Designing a nanobody against a Prevotella anti-sigma factor antagonist

This site poses a problem of mixed chemistry. On a mostly helical surface, leucines and aromatic rings lie beside positively charged side chains and exposed backbone. A binder has to cover the greasy parts without leaving polar groups stripped of water and short of partners.

Our target is an anti-sigma factor antagonist from Prevotella sp., possibly just one domain of it, and our binder is a nanobody. Every structure and outcome here comes from computational prediction, and no binding has been measured in the lab.

The target sequence: MFKITLSEQTEKLVFILVGDLDNAASPEAARGFEPVFERTDCNVLIDCTELNYISSSGLRILLNLYKHTHANHHWVTLKGMSNEVREVLVLGGFLQLFLTED

The starting nanobody: QVQLVESGGGLVQAGGSLRLSCAASGSISGLFSMGWYRQAPGKQRELVAAIFSGGITEYADSVKGRFTISRDNAKNTVYLQMNSLKPGDTAVYYCNLELIVGRRVYEYWGQGTQVTVSS

Structure prediction before any mutation:
């Protein structure tokens, strides 16, 4: 089961991810992140504290978020990643693209 | 500057196999994602398979178990082994490379190779 919630959209966009961002959930996640691509003026925070799993398709989604925000001189912060999720990003080679928070 | 050269497409009967290859000409080092997208007439381009520089692979659900992506690091080449082909796999297949240098992402595409699966 996967859920994405846009919890703030004024000065920055804040998303809360819950559950497993697997291949089956990826279309829902991509739709949930659409507000990011409609703007060029904000940073993005992704709250991963309740994110249990991320697949390679989830990594693709995060890469696309990075590409958009970086082209517009903004950044993506990943908050509260579990060790398992963090390791997947390290192995995929993408962790260096993001700011991180506990 | 990187150029991508695809090969291996063609016409095959349903149930058959094809092996696509994509060779990158030029220098590749560091972090990258390399793989294949496909586009059938009247449809949007969709991811088929990709491999990241660290070895993690990604597959579309429609091809899982039938297609296998692999990489030859010495030749800067990726391969897509396509088994149990179905008419629905008919499309132009494009090689894609996303190369990360510092904090910049560079994107390269091949010219496309036609795969046609007859029933």
């Amino acid at each position: 089961m996967f859920k994405i919630t846009l919890s703030e959209q004024t000065e920055k966009l804040v998303f809360i991810l819950v559950g497993d961002l697997d291949n089956a959930a990826s279309p829902e996640a991509a739709r949930g992140f659409e507000p990011v691509f409609e703007r060029t003026d904000c940073n993005v925070l992704i709250d991963c504290t309740e994110l249990n799993y991320i697949s390679s398709s989830g990594l693709r989604i995060l890469l696309n978020l990075y590409k958009h925000t970086h082209a517009n001189h903004h950044w993506v912060t990943l908050k509260g990643m579990s060790n398992e999720v963090r390791e997947v990003l390290v192995l995929g080679g993408f962790l260096q693209l993001f700011l991180t928070e506990d | 500057q990187v150029q991508l050269v695809e090969s291996g497409g063609g016409l095959v009967q349903a149930g058959g196999s094809l092996r696509l290859s994509c060779a990158a000409s030029g220098s590749i080092s560091g972090l990258f994602s390399m793989g294949w997208y496909r586009q059938a007439p009247g449809k949007q381009r969709e991811l088929v398979a990709a491999i990241f520089s660290g070895g993690i692979t990604e597959y579309a659900d429609s091809v899982k178990g039938r297609f296998t992506i692999s990489r030859d690091n010495a030749k800067n080449t990726v391969y897509l082994q396509m088994n149990s082909l179905k008419p629905g796999d008919t499309a132009v297949y494009y090689c894609n490379l996303e190369l990360i240098v510092g904090r910049r992402v560079y994107e390269y595409w091949g010219q496309g190779t036609q795969v046609t699966v007859s029933s």

Residues are numbered sequentially along each chain, not by an antibody scheme. At the start, the binder's CDR2 loop lays Phe52 against target Phe94 and Ile56 against target Leu91, while its Glu58 forms a salt bridge with target Arg60. From CDR3, Glu98 pairs with the target's Arg60 and Lys67, and Glu107 with Lys67. The binder's Ile100 and Val105 add nonpolar contact, and its Arg103 hydrogen-bonds near target Tyr66 and His70.

We compare each design with the best so far, which we call the reference. Swaps are carried forward only when their design becomes the reference.

We begin with I56F in CDR2 and E107P in CDR3, and the pair underperforms the starting design in silico. Binder Ile56 had rested against target Leu91, and Glu107 had paired with target Lys67. Now the model cannot place the nanobody reliably. A rigid ring may fit poorly, and proline removes a charge while constraining the backbone, but we cannot separate these effects.

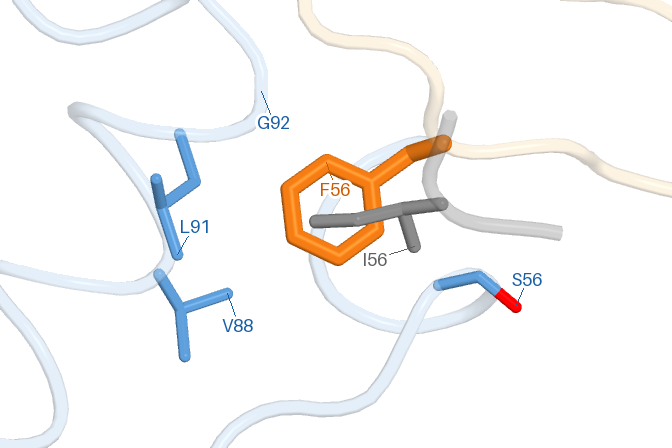
The I56F swap near target Ser56, Val88, Leu91 and Gly92, with the old side chain gray, the new one orange and target residues blue. Throughout, dashed lines are the polar contacts of just the one model drawn; the description keeps to bonds found in a majority of the models.

S53Q, in CDR2, outperforms the reference in silico. Binder Ser53 had no consistent partner, whereas glutamine reaches target Gly92 and Gly93. Glycines leave their backbone accessible, and the longer side chain probably benefits from lying across it. Elsewhere, binder Ile100 and Gly102 pick up target Gln96, and Glu58 settles against target Arg60. This design becomes the reference.

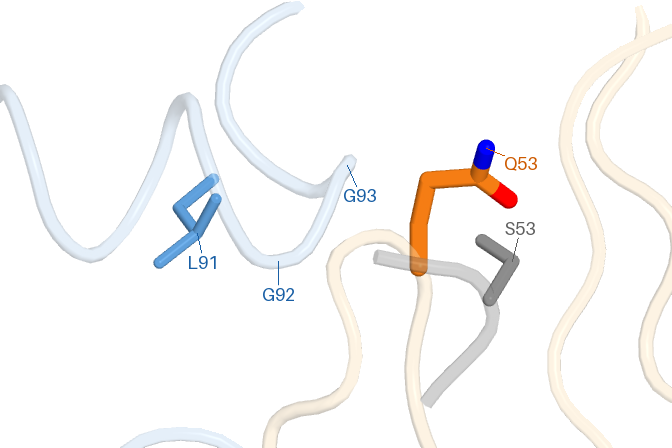
The S53Q swap with target Leu91, Gly92 and Gly93.

Next come F32I in CDR1 and R103F in CDR3, which together outperform the reference in silico. Binder Phe32 had no stable contact, but isoleucine meets target Leu63. At position 103, arginine's hydrogen bond to the backbone of target Leu97 goes; phenylalanine lies against target His70, and its backbone bonds to both Tyr66 and His70. Binder Phe52 also gains target Leu59 and Gly92, although some contacts fade, including a hydrogen bond from binder Tyr37 to target Arg60. Better nonpolar coverage is a plausible explanation, with neither swap isolated. Both go forward in the new reference.

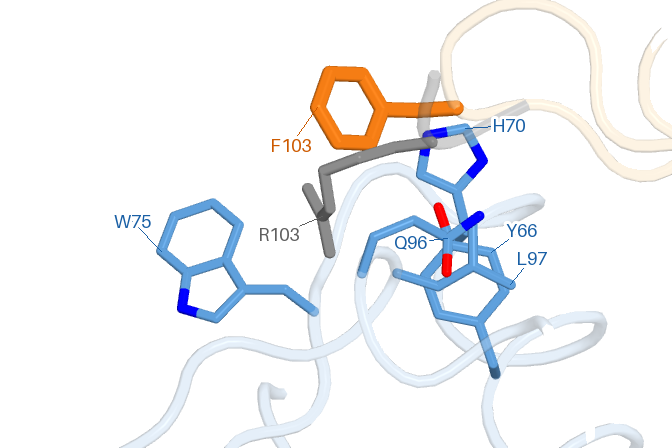
The R103F swap with target Tyr66, His70, Trp75, Gln96 and Leu97.

With E58L, in CDR2, the design underperforms in silico by a wide margin. Binder Glu58 had lain against target Ser56 and Arg60, forming a salt bridge with the arginine. With leucine, no dependable binding arrangement emerges. Leucine has similar bulk but offers nothing to a positive charge, which suggests that the carboxylate matters here.

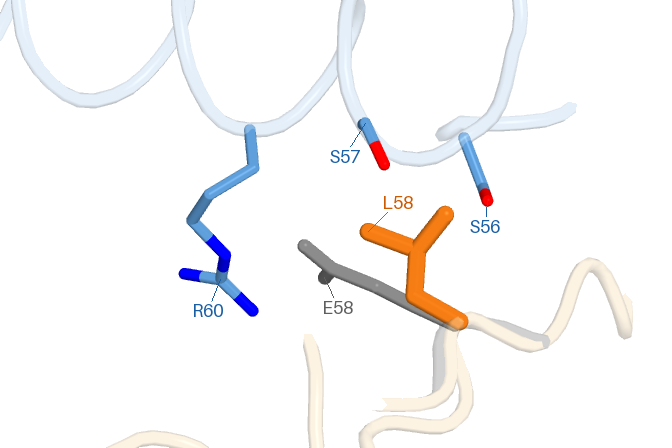
The E58L swap, overlaid on the earlier design's pose, with target Ser56, Ser57 and Arg60.

G54V, in the same loop, also falls far short of the reference in silico. Binder Gly54 had made a backbone-to-backbone hydrogen bond with target Leu91, and the valine variant cannot be positioned with confidence. Glycine allows close approach and unusual backbone angles, and a branched side chain may interfere with either.

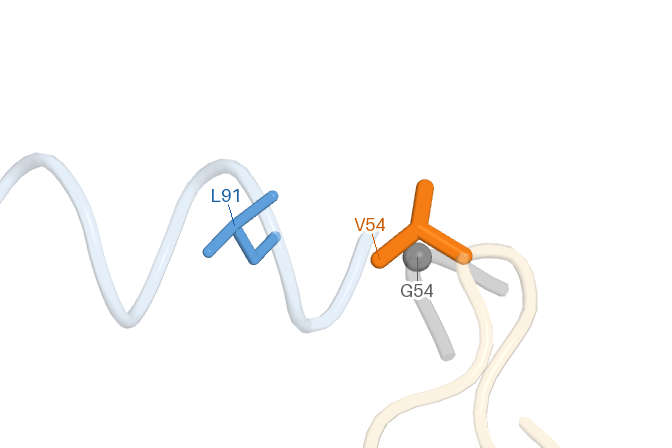
The G54V swap, overlaid on the earlier design's pose, beside target Leu91.

Now take F52H in CDR2 with V105N in CDR3. In silico, this design underperforms badly. Binder Phe52 had nestled among target Leu59, Arg60, Gly92 and Phe94, and Val105 against target Tyr66 and Lys67. The predicted complex becomes uncertain. Both swaps put polar groups where hydrocarbon had been, and the cost of shedding their water could explain the result, though we cannot say which matters more.

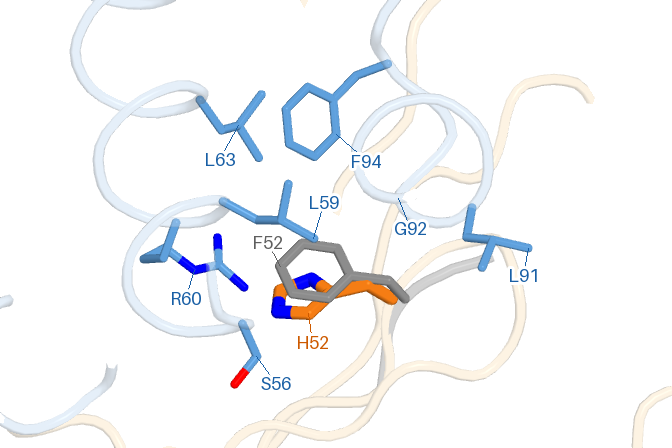
The F52H swap, overlaid on the earlier design's pose, with target residues including Leu59, Arg60, Gly92 and Phe94.

F103Y performs about level with the reference in silico. Like phenylalanine, the binder's tyrosine leans on target His70 and keeps the backbone hydrogen bond to Tyr66, although the one to His70 drops out. The added hydroxyl finds no evident partner and seems to make little difference. The reference keeps Phe103.

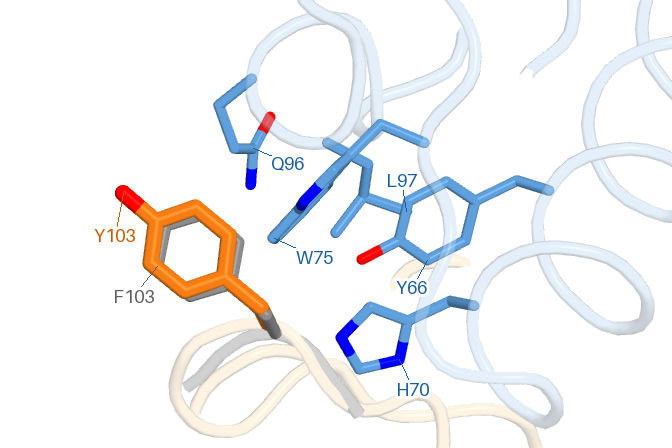
The F103Y swap with target Tyr66, His70, Trp75, Gln96 and Leu97.

Combining I32M with F103S gives a design that greatly underperforms in silico. Binder Ile32 had touched target Leu63, and Phe103 had covered target His70 while its backbone bonded to Tyr66 and His70. The model now settles on no trustworthy placement. Serine could in principle make those backbone bonds, so lost side-chain bulk may be responsible, but so may the more flexible methionine.

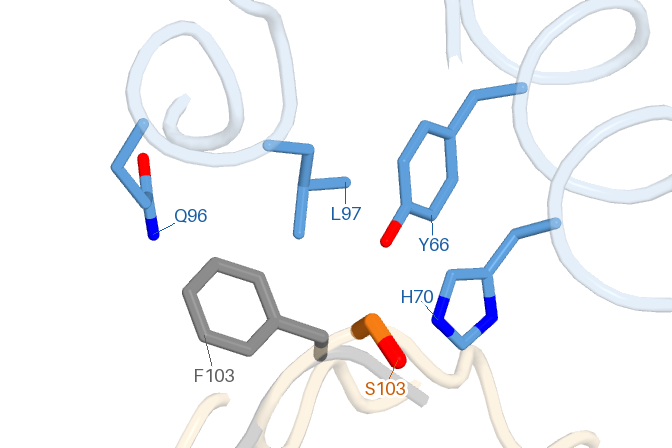
The F103S swap, overlaid on the earlier design's pose, with target Tyr66, His70, Gln96 and Leu97.

The design carrying E58D and V105L underperforms in silico. Binder Asp58 hydrogen-bonds to target Ser56 but lacks glutamate's salt bridge to Arg60, presumably because it is a methylene shorter. Leu105 keeps valine's contacts with target Tyr66 and Lys67 and adds Leu63. Meanwhile binder Ile32 loses that same Leu63, and Phe52 loses target Leu59 and Gly92. A larger side chain can take a contact at its neighbour's expense, which may be happening here.

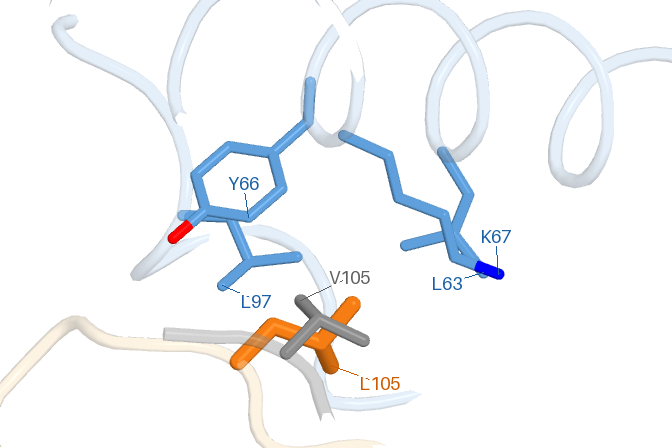
The V105L swap with target Leu63, Tyr66, Lys67 and Leu97.

When F52Y joins F103L, the result again underperforms the reference in silico. Binder Tyr52 keeps target Gly92 and Phe94, gives up Leu59 and hydrogen-bonds to Arg60. The salt bridge from binder Glu58 to that arginine disappears, as do binder Ile56's contacts with target Ser56 and Leu59. Leu103 preserves phenylalanine's interactions and also reaches target Trp75. The disruption clusters around CDR2, hinting that the hydroxyl competes for Arg60, but the swaps are not tested apart.

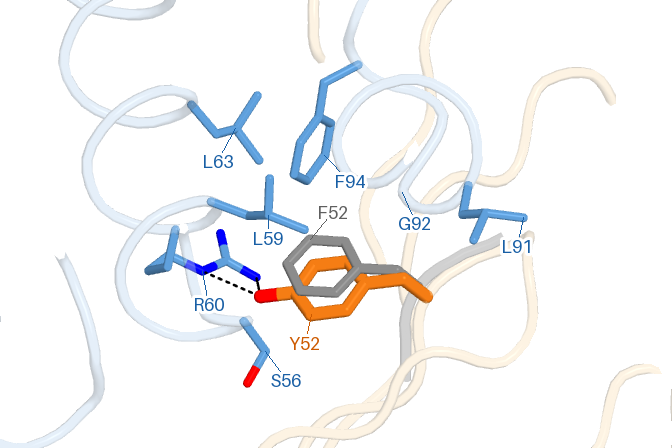
The F52Y swap with target residues including Leu59, Arg60, Gly92 and Phe94.

L99K and R104N, both in CDR3, outperform the reference in silico by a large margin. Binder Arg104 had only grazed target His70, whereas asparagine hydrogen-bonds to it. A short amide seems well matched to that nearby imidazole. Position 99 has no lasting target contact as either leucine or lysine, so the contacts do not explain any part it plays. Binder Ile32 also gains target Phe94. The credit belongs to the pair, and this design becomes the reference.

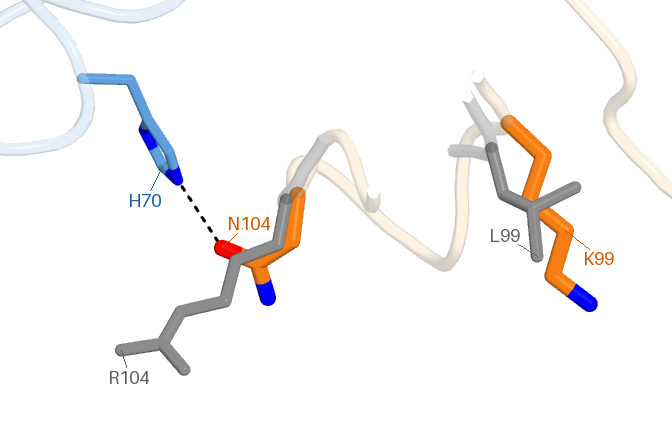
The R104N and L99K swaps, shown with target His70.

For F52W with F103R, the in silico outcome is essentially a tie. Binder Trp52 retains phenylalanine's contacts with target Leu59, Gly92 and Phe94 and extends to Arg60 and Leu63. Arg103 keeps the backbone bonds to target Tyr66 and His70, and now touches Leu97 and bonds to its backbone. A larger ring evidently can fit, yet the extra contacts bring no net gain, and the reference stands.

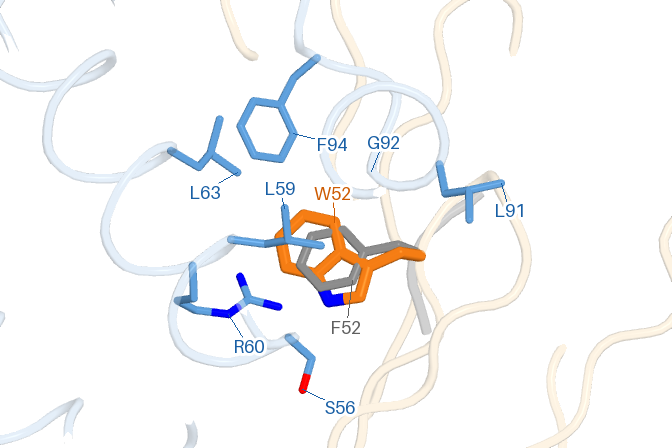
The F52W swap with target residues including Leu59, Arg60, Leu63, Gly92 and Phe94.

Pairing E58D with F103R yields a design that underperforms in silico. Binder Arg103 again adds a bond to the backbone of target Leu97. Asp58 again bonds to target Ser56 and misses Arg60, and binder Gln53 slips off target Gly93. Both aspartate designs lose the salt bridge and fare worse, which suggests that reach matters as well as charge, although each carries another swap.

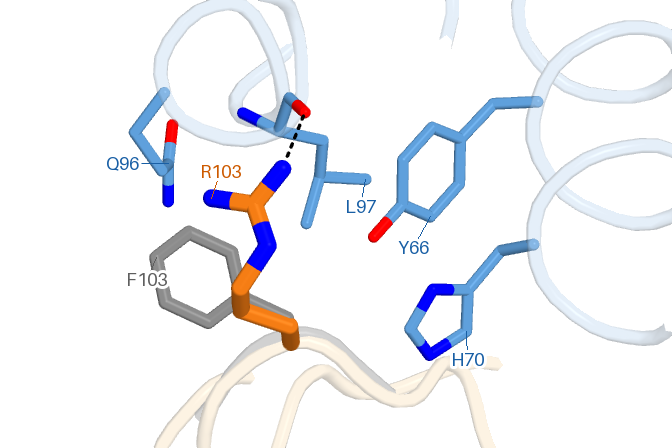
The F103R swap with target Tyr66, His70, Gln96 and Leu97.

T57Y in CDR2, together with E98D in CDR3, underperforms the reference in silico. Binder Tyr57 keeps threonine's backbone hydrogen bond to target Ser56, and Asp98 keeps glutamate's salt bridges to target Arg60 and Lys67. Binder Phe52 even gains contact with Arg60. The contacts do not account for this decline.

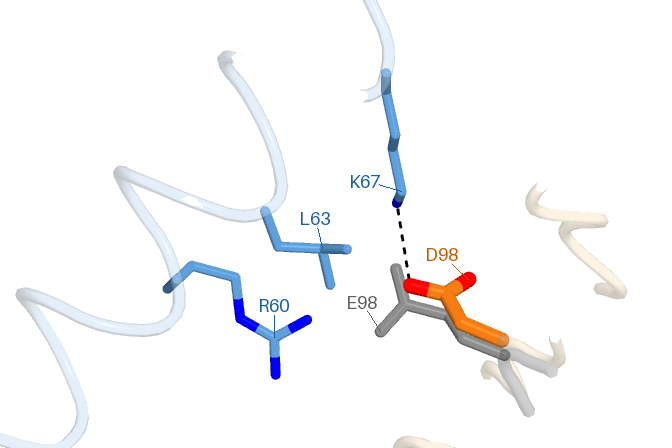
The E98D swap with target Arg60, Leu63 and Lys67.

Then we have F103R with V105I, another design that underperforms in silico. Binder Arg103 retains the backbone bonds to target Tyr66 and His70 and bonds to the backbone of Leu97. Ile105 keeps valine's hold on target Tyr66 and Lys67 and also reaches Leu97. No contact is lost, so the cause is unclear, though crowding around Leu97 is conceivable.

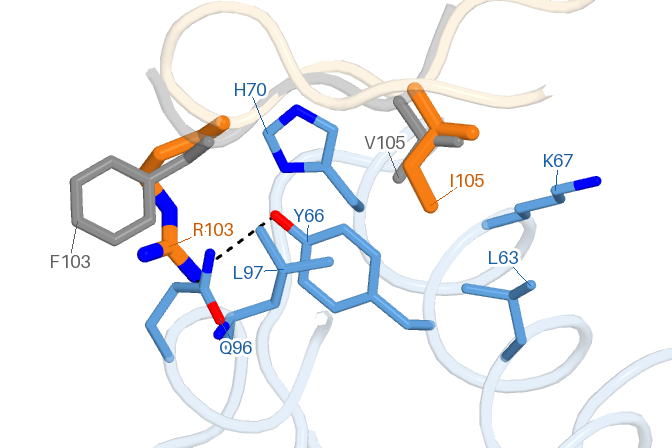
The F103R and V105I swaps with target Leu63, Tyr66, Lys67, His70, Gln96 and Leu97.

In silico, the CDR1 swap S33I underperforms severely. Binder Ser33 had just brushed target Arg60, and isoleucine now meets target Phe94. But neighbouring Ile32 loses both Leu63 and Phe94, and binder Phe52 loses target Gly92. Binder Leu31 gains target Gly93, which suggests that the loop shifts to make room. The new bulk appears to displace a better arrangement.

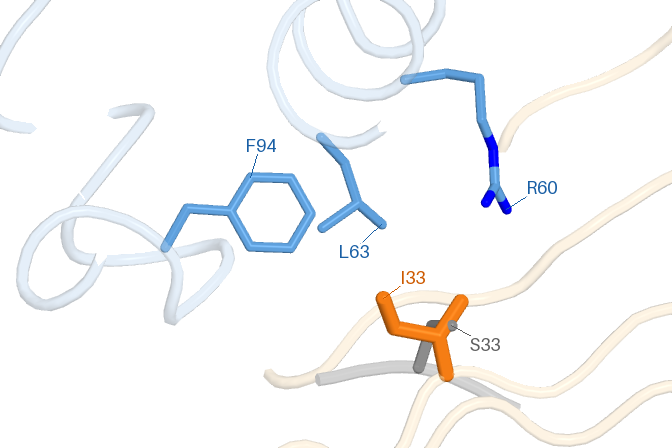
The S33I swap with target Arg60, Leu63 and Phe94.

G54I, in CDR2, heavily underperforms the reference in silico. The binder's isoleucine touches target Leu91 and Gly92, but glycine's backbone hydrogen bond to Leu91 is gone. Binder Phe52, Gln53 and Ile56 lose target Gly92, Gly93 and Leu59, respectively. As with valine, a branched side chain probably keeps this loop from seating closely.

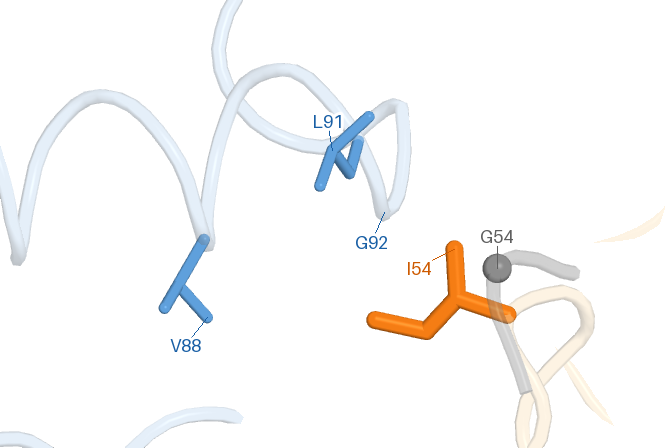
The G54I swap with target Val88, Leu91 and Gly92.

The best design overall is therefore the one that adds L99K and R104N to S53Q, F32I and R103F. It far outperforms the starting nanobody in silico, and its interface is predicted with confidence.

Its sequence: QVQLVESGGGLVQAGGSLRLSCAASGSISGLISMGWYRQAPGKQRELVAAIFQGGITEYADSVKGRFTISRDNAKNTVYLQMNSLKPGDTAVYYCNLEKIVGFNVYEYWGQGTQVTVSS

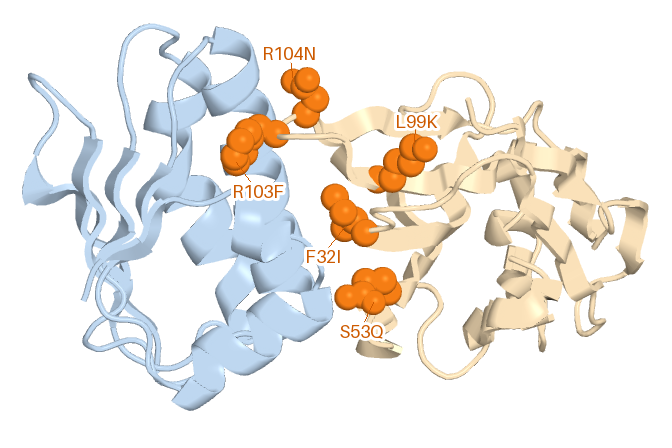
The whole final complex, with the target pale blue, the binder pale orange and side chains that differ from the start as orange spheres.

So what does this target want? The predictions favor nonpolar cover over its Leu59, Leu63, Leu91, Phe94 and Leu97, supplied by the binder's Ile32, Ile56, Ile100 and a hydrophobic aromatic ring at 52. They favor glutamine at binder position 53 to reach target Gly93, glycine at 54 for the backbone bond to target Leu91, and a small residue at 33.

For the target's Arg60 and Lys67, the predictions favor acidic partners: binder Glu58, with its full reach, along with Glu98 and Glu107. Around the target's Tyr66 and His70, they favor a compact valine at binder position 105, a substantial side chain such as phenylalanine or tyrosine at 103, and asparagine at 104, which arrives together with Lys99.

The changes they most clearly disfavor are branched bulk at binder positions 33 and 54 and loss of the acid at 58. Paired swaps also caution against shortening that acid or putting polar groups at 52 and 105. Throughout, they favor keeping the existing contacts intact over adding a new one that displaces its neighbours.